# Nanobody design against a Curvibacter DUF3240 protein

The target is a DUF3240 domain-containing protein from Curvibacter. The site combines a helical surface with neighbouring loops and strands.

Target sequence: MSPVHLEPSMCLLTLSLPQALEETLLDALQALSEHPGPYTVLQGQSLGAGVDLPSAMEQVRGRARRTLVLTVLAQSTVPALIQALQASVPHPDISWWTAPLLQHGRLA

Starting nanobody: QLQLVESGGGLVQAGGSMRLSCAASGSIKDYNMGWHRQAPGKQRELVAAIISTVPTYDDSVKGRFTISRDNTKNTVYLQMNSLKVEDTAVYYCARLVLNAFEDPYWGQGTQVTVSS

Structure prediction before any mutation:
Amino acid sequence: MSPVHLEPSMCLLTLSLPQALEETLLDALQALSEHPGPYTVLQGQSLGAGVDLPSAMEQVRGRARRTLVLTVLAQSTVPALIQALQASVPHPDISWWTAPLLQHGRLA
Amino acid sequence: QLQLVESGGGLVQAGGSMRLSCAASGSIKDYNMGWHRQAPGKQRELVAAIISTVPTYDDSVKGRFTISRDNTKNTVYLQMNSLKVEDTAVYYCARLVLNAFEDPYWGQGTQVTVSS
């Protein structure tokens, strides 16, 4: 089968984590690559079934403060990145998902 | 430009072992390195990688394959044990990139054929 037919697919990786772990996760990501990122960091709140509320203020409000970290990379490398993150930041309230990209690029 | 040359492939019976080597033309100590494979009719897939200092594996080879590297020799290895017919593929060494803006560097590949 021709290798020219099989191009790398790109995806958007999103990591969701407690706000308290933001610096720990970002440090881990920076340490895992000689050319890390870029990472886009968003802050927000989560609520509903299955949402952990680790602080007293979050327990009172019923909403968890969350960080989302977004980055674009080759889909084939995501499992390796996740395994490396699991070795350094093995926290059960950090979750991740990917979405395939149709296209990506820079404007200049 | 970094050049990667794979060696160690060949024919092996199922259940056997084989060690692949990837010689780099320059320093690899700061790079994430990995082994991909491509079987006939399939997409190239990442089999094993060293991300920073962490070895990582595809589920299909976990427990059977071991990736390692010797930064003083600029060489990456893939030890393959308990080989199966399904492991038959061309194996490629690569410098992996974890961003959208750099291309990986690939070797030429080495054929591994596992016969029953």
């Amino acid at each position: 089968m021709s290798p020219v037919h099989l191009e790398p697919s790109m995806c958007l990786l999103t990591l969701s984590l407690p706000q308290a772990l933001e610096e720990t996760l970002l440090d881990a990501l920076q340490a895992l690559s000689e050319h890390p990122g870029p990472y886009t960091v968003l802050q927000g709140q989560s609520l509903g079934a299955g949402v952990d509320l680790p602080s007293a203020m979050e327990q009172v409000r019923g909403r968890a403060r969350r960080t989302l970290v977004l980055t674009v990379l080759a889909q084939s490398t995501v499992p390796a990145l996740i395994q490396a993150l699991q070795a350094s930041v093995p926290h059960p309230d950090i979750s991740w998902w990917t979405a395939p990209l149709l296209q990506h690029g820079r404007l200049a | 430009q970094l050049q990667l040359v794979e060696s160690g492939g060949g024919l092996v019976q199922a259940g056997g072992s084989m060690r692949l080597s990837c010689a780099a033309s320059g320093s690899i100590k700061d790079y994430n390195m990995g082994w991909h494979r491509q079987a006939p009719g399939k997409q190239r897939e990442l089999v094993a990688a060293i991300i920073s200092t962490v070895p990582t594996y595809d589920d299909s080879v976990k427990g059977r394959f071991t990736i390692s590297r010797d930064n003083t020799k600029n060489t990456v290895y893939l030890q393959m044990n308990s080989l199966k017919v399904e492991d038959t593929a061309v194996y490629y060494c690569a410098r992996l990139v974890l961003n959208a803006f750099e291309d990986p560097y690939w070797g030429q590949g080495t054929q591994v054929t596992v016969s029953s």

Numbering is sequential along each chain, not by an antibody scheme. The binder's CDR2 lies against target helix residues Leu32, Ala80, Gln83, Ala84 and Ala87, while CDR3 reaches the target's Glu34–Pro38 loop, Val72 and Thr77. All structures and binding outcomes here are computed, not measured. Each round modifies the incumbent, the best design so far, and substitutions carry forward only when the variant comes out ahead.

## The centre of CDR3

Round 1 puts phenylalanine in place of Leu98, which rests against target Thr77. The variant comes out ahead in the prediction and becomes the incumbent. Phe98 touches target Ser33, Leu73, Thr77 and Leu81 and forms a backbone hydrogen bond with Gly37. The ring probably fills this partly hydrophobic patch more fully. The pose also shifts: the binder's framework gains contacts with target Ser76, Pro79 and Ala80, while binder Ser52 and Val54 lose theirs.

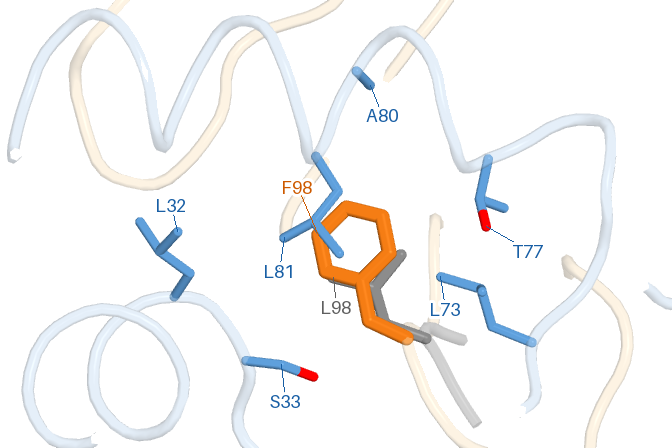
Phenylalanine (orange) in place of Leu98 (gray), with target residues in blue, including Leu73, Thr77 and Leu81. These views use one predicted model apiece and draw its polar contacts as dashes; the description keeps to bonds found in a majority of the models.

Round 2 tries arginine in place of Phe98 and threonine in place of Asn99, which hydrogen-bonds to the target's His35 backbone and touches Gly37. The pair falls far behind in the prediction, with no reliable bound arrangement. A charge near the target's leucines may be costly, though either substitution could be responsible.

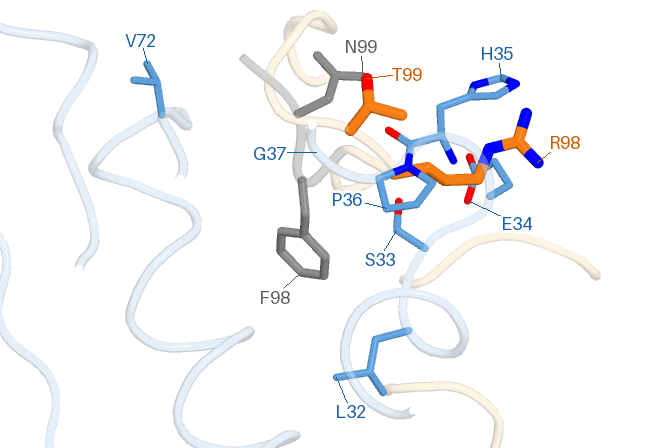
Arginine and threonine in place of Phe98 and Asn99, overlaid on the earlier pose near target Ser33, His35 and Gly37.

Round 3 offers the same leucine patch serine in place of Phe98. It comes out far behind, and the model cannot place the binder with confidence. A small polar side chain presumably leaves the patch uncovered.

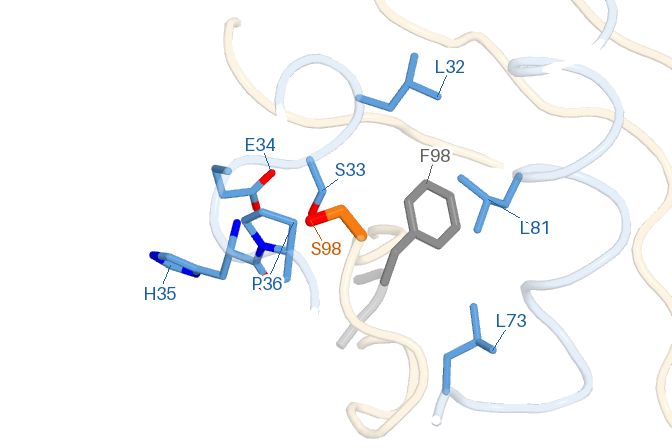
Serine in place of Phe98, overlaid on the earlier pose near target Leu73 and Leu81.

Round 4 combines histidine in place of Phe98 with methionine in place of Phe101, which lies against target Pro38 and Arg106. The prediction puts it far behind, without a dependable pose. A more polar ring at 98 and the loss of a ring at 101 may both matter.

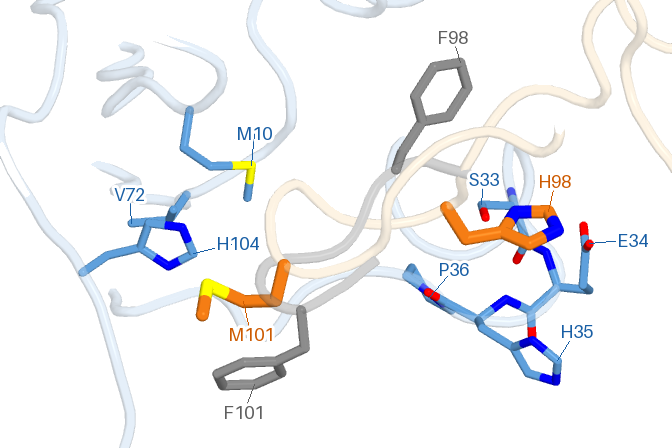
Histidine and methionine in place of Phe98 and Phe101, overlaid on the earlier pose near target His35 and Val72.

## CDR3 along the target's loop and strand

Round 5 has threonine in place of Glu102, which makes no stable target contact in the incumbent. The variant comes out behind. Threonine finds no partner either, so the contacts do not explain the result.

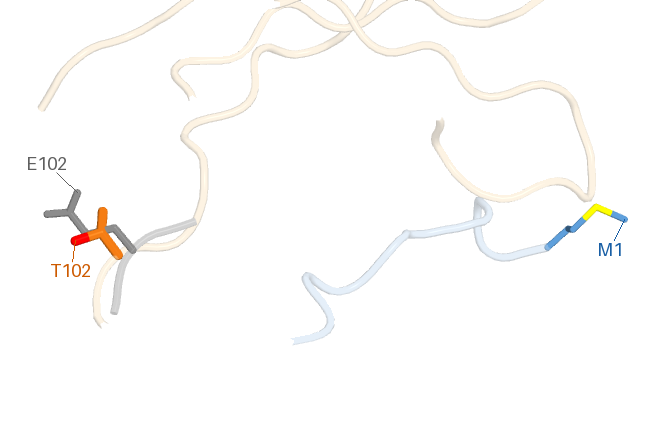
Threonine in place of Glu102, with target Met1.

Round 6 introduces serine in place of Val97, which grazes target Thr77, and leucine in place of Pro104, which sits against target Ala74 and Thr77. This design lands far behind in the prediction and has no trustworthy placement. Valine and proline both restrict the backbone, so their loss may loosen CDR3.

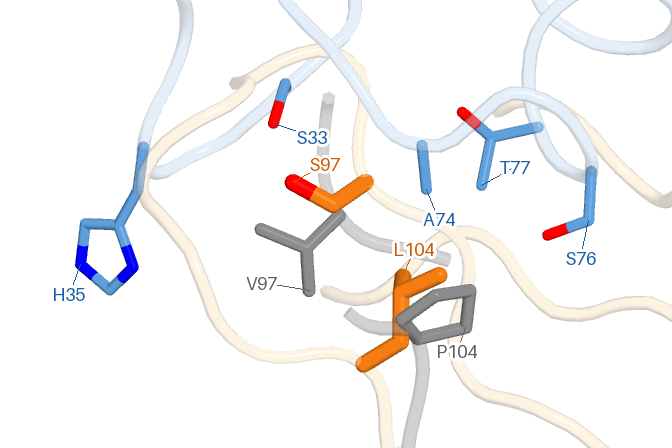
Serine and leucine in place of Val97 and Pro104, overlaid on the earlier pose near target Ala74 and Thr77.

Round 7 uses serine in place of Asn99, the partner of target His35, and proline in place of Ala100, whose backbone hydrogen-bonds to target Gly37 and Val72. It comes out behind. Ser99 bonds to the target's Gly37 backbone, and Pro100 touches target Pro38 and Val72 without alanine's hydrogen bonds. Binder Asn32 also loses its bond to the target's Leu32 backbone. Proline's lack of an amide hydrogen plausibly contributes.

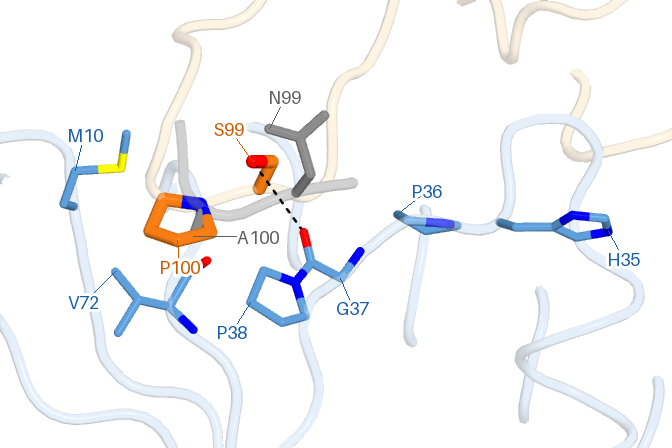
Serine and proline in place of Asn99 and Ala100, with target Gly37, Pro38 and Val72.

Round 8 sets histidine in place of Ala100, beside target Val72, and tyrosine in place of Phe101, beside target Pro38 and Arg106. In the prediction it falls far behind. No convincing complex emerges, perhaps because the added bulk crowds CDR3's close approach to the target backbone.

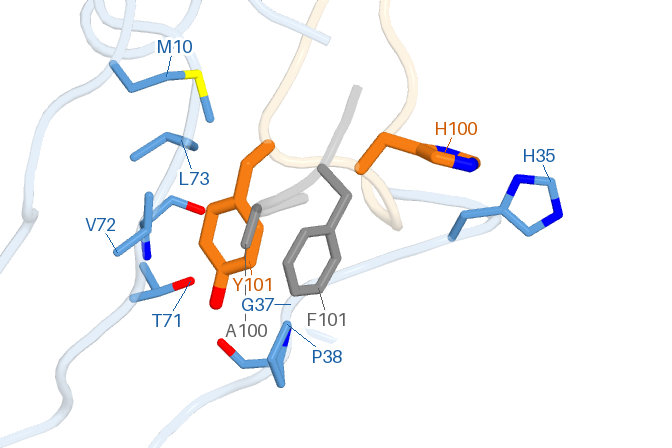
Histidine and tyrosine in place of Ala100 and Phe101, overlaid on the earlier pose near target Pro38 and Val72.

Round 9 pairs asparagine in place of Thr56, which touches and hydrogen-bonds to target Gln83, with arginine in place of Ala100, against target Val72. The variant comes out far behind, its pose uncertain. Arginine may be too large here, but this round cannot separate the two effects.

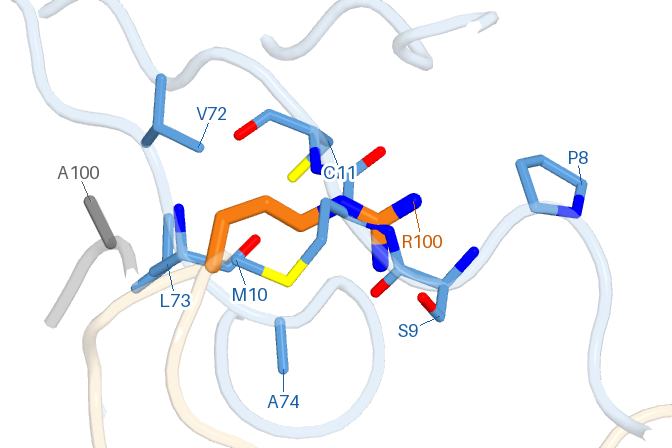
Arginine in place of Ala100, overlaid on the earlier pose near target Met10 and Val72.

Round 10 tests proline in place of Asp103, which only brushes target Met10 and Ala74. It comes out about level, and the incumbent stays. Pro103 has no lasting contact, while binder Asn99 and Glu102 gain hydrogen bonds to target Gly37 and His35, respectively. Extra modelled bonds need not improve a design.

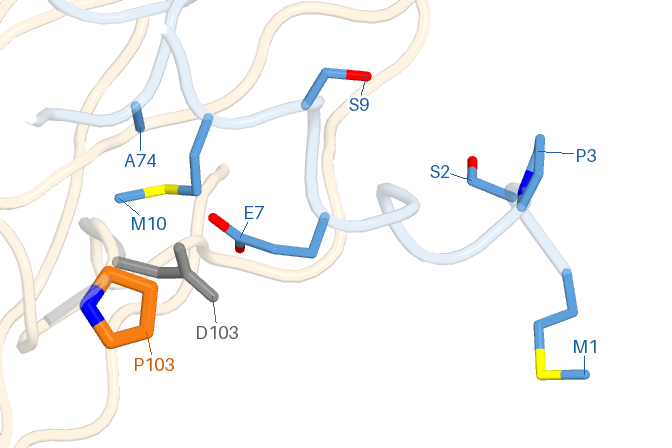
Proline in place of Asp103, with target Met10 and Ala74.

## CDR2 and neighbouring loops at the helices

Round 11 brings alanine in place of Ser52 and isoleucine in place of Val54, neither of which touches the target consistently in the incumbent. The pair comes out ahead in the prediction and is kept. Ala52 meets target Leu32, Ile54 covers target Ala84 and Ala87, and binder Leu96 gains contact with target Thr77. Greater hydrophobicity probably suits this nonpolar face, although neither substitution can be credited alone.

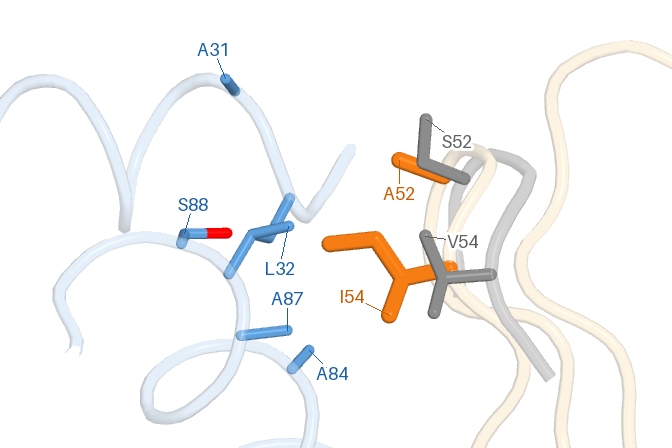
Alanine and isoleucine in place of Ser52 and Val54, with target Leu32, Ala84 and Ala87.

Round 12 puts lysine in place of Arg95, which forms a salt bridge with target Glu34, and valine in place of Leu96, against target Thr77. The prediction places it ahead, and both carry forward. The salt bridge and Thr77 contact persist. Binder Glu102 now hydrogen-bonds to target His35, despite nearing the like-charged Glu34, and the framework contacts from round 1 disappear. The smaller side chains may let CDR3 settle differently.

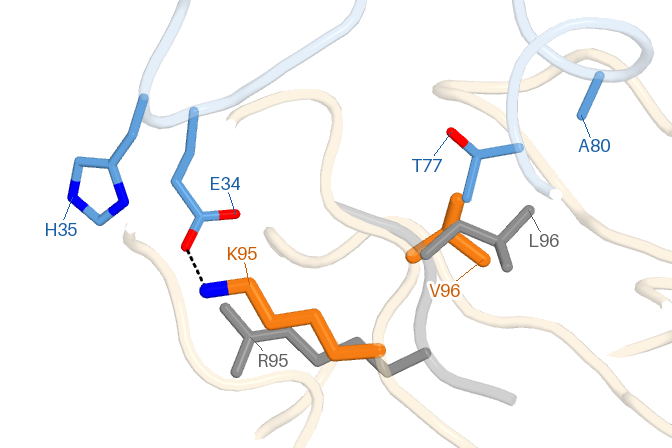
Lysine and valine in place of Arg95 and Leu96, with target Glu34, His35 and Thr77.

Round 13 tries leucine in place of Tyr31, a CDR1 residue lying on target Glu34, and valine in place of Thr56, now against target Ala80 and Gln83. This one comes out behind. Leu31 scarcely reaches Glu34, Val56 keeps threonine's contacts, and target Ala80 exchanges binder Ile51 for Phe98. Losing either the tyrosine ring or the threonine hydroxyl could account for it.

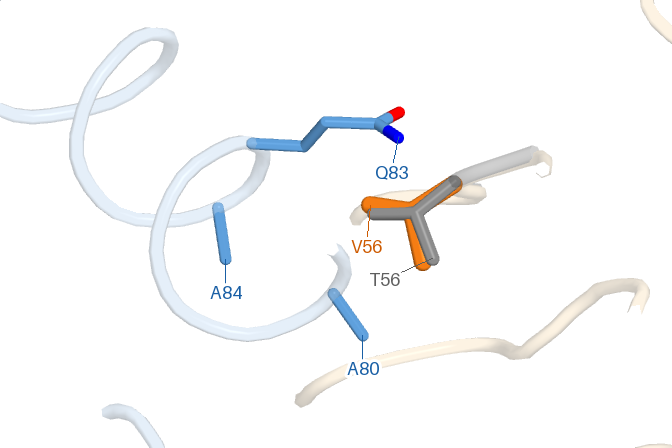
Valine in place of Thr56, with target Ala80, Gln83 and Ala84.

Round 14 combines threonine in place of Ile51, which spans target Leu32, Ala80 and Ala84, with serine in place of Phe98, on target Leu73, Thr77 and Leu81. It finishes far behind, with no dependable pose. Serine at 98 was enough for such a drop in round 3, so little can be inferred about Thr51.

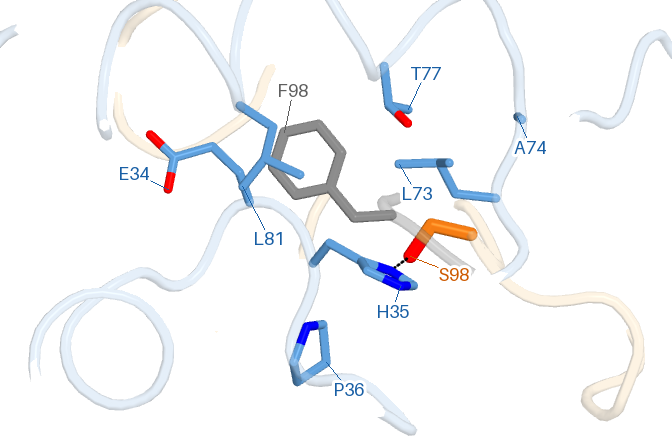
Serine in place of Phe98, with target Leu73, Thr77 and Leu81.

Round 15 has valine in place of Ile51 and methionine in place of Thr56, both neighbours of target Ala80. The variant comes out far behind in the prediction and cannot be positioned reliably. Shortening one side chain while lengthening the other may spoil the fit against the helix.

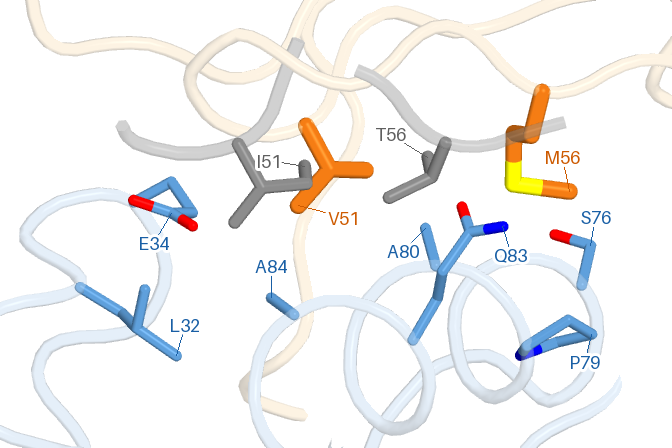
Valine and methionine in place of Ile51 and Thr56, with target Leu32, Ala80 and Gln83.

Round 16 tests asparagine in place of Thr56 alone, beside target Ala80 and Gln83. The prediction leaves it far behind. Asn56 retains only Gln83, binder Ile51 loses target Ala80, and binder Ile54 loses target Ala84 and Ala87, although CDR3 gains hydrogen bonds. Compact, branched threonine seems to help seat CDR2, so its loss may also have mattered in round 9.

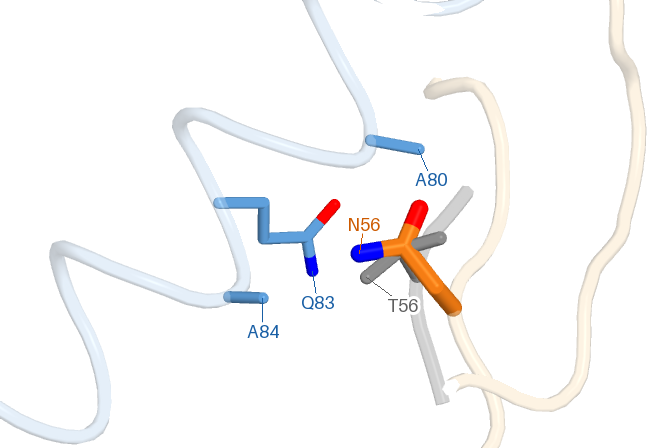
Asparagine in place of Thr56, with target Ala80, Gln83 and Ala84.

## The whole interface

The best design is the round 12 variant, carrying Ala52, Ile54, Lys95, Val96 and Phe98. It comes out far ahead of the start in the prediction, with moderate confidence in its modelled interface.

Final sequence: QLQLVESGGGLVQAGGSMRLSCAASGSIKDYNMGWHRQAPGKQRELVAAIIATIPTYDDSVKGRFTISRDNTKNTVYLQMNSLKVEDTAVYYCAKVVFNAFEDPYWGQGTQVTVSS

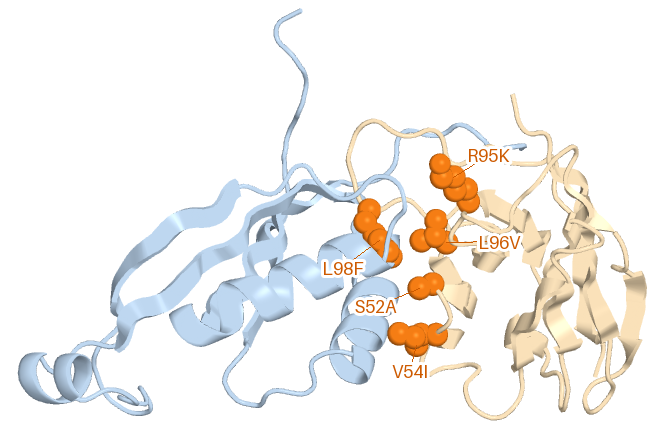
The final complex, with the target pale blue, the binder pale orange and side chains that differ from the start as orange spheres.

The predictions favor a hydrophobic ring at binder position 98, against target Leu73, Thr77 and Leu81. They also favor nonpolar Ile51, Ala52 and Ile54 across the target's helices, with Thr56 beside target Gln83. Around the target's Glu34 and His35, the preferred binder keeps Tyr31, a positive charge at 95 and Glu102. It also retains Asn99, a small Ala100 and Phe101, though these are only varied in pairs. The predictions argue against polar or charged residues at 98 and asparagine at 56 and, less certainly, against a long side chain at 56, a smaller one at 51, and bulk or proline at 100.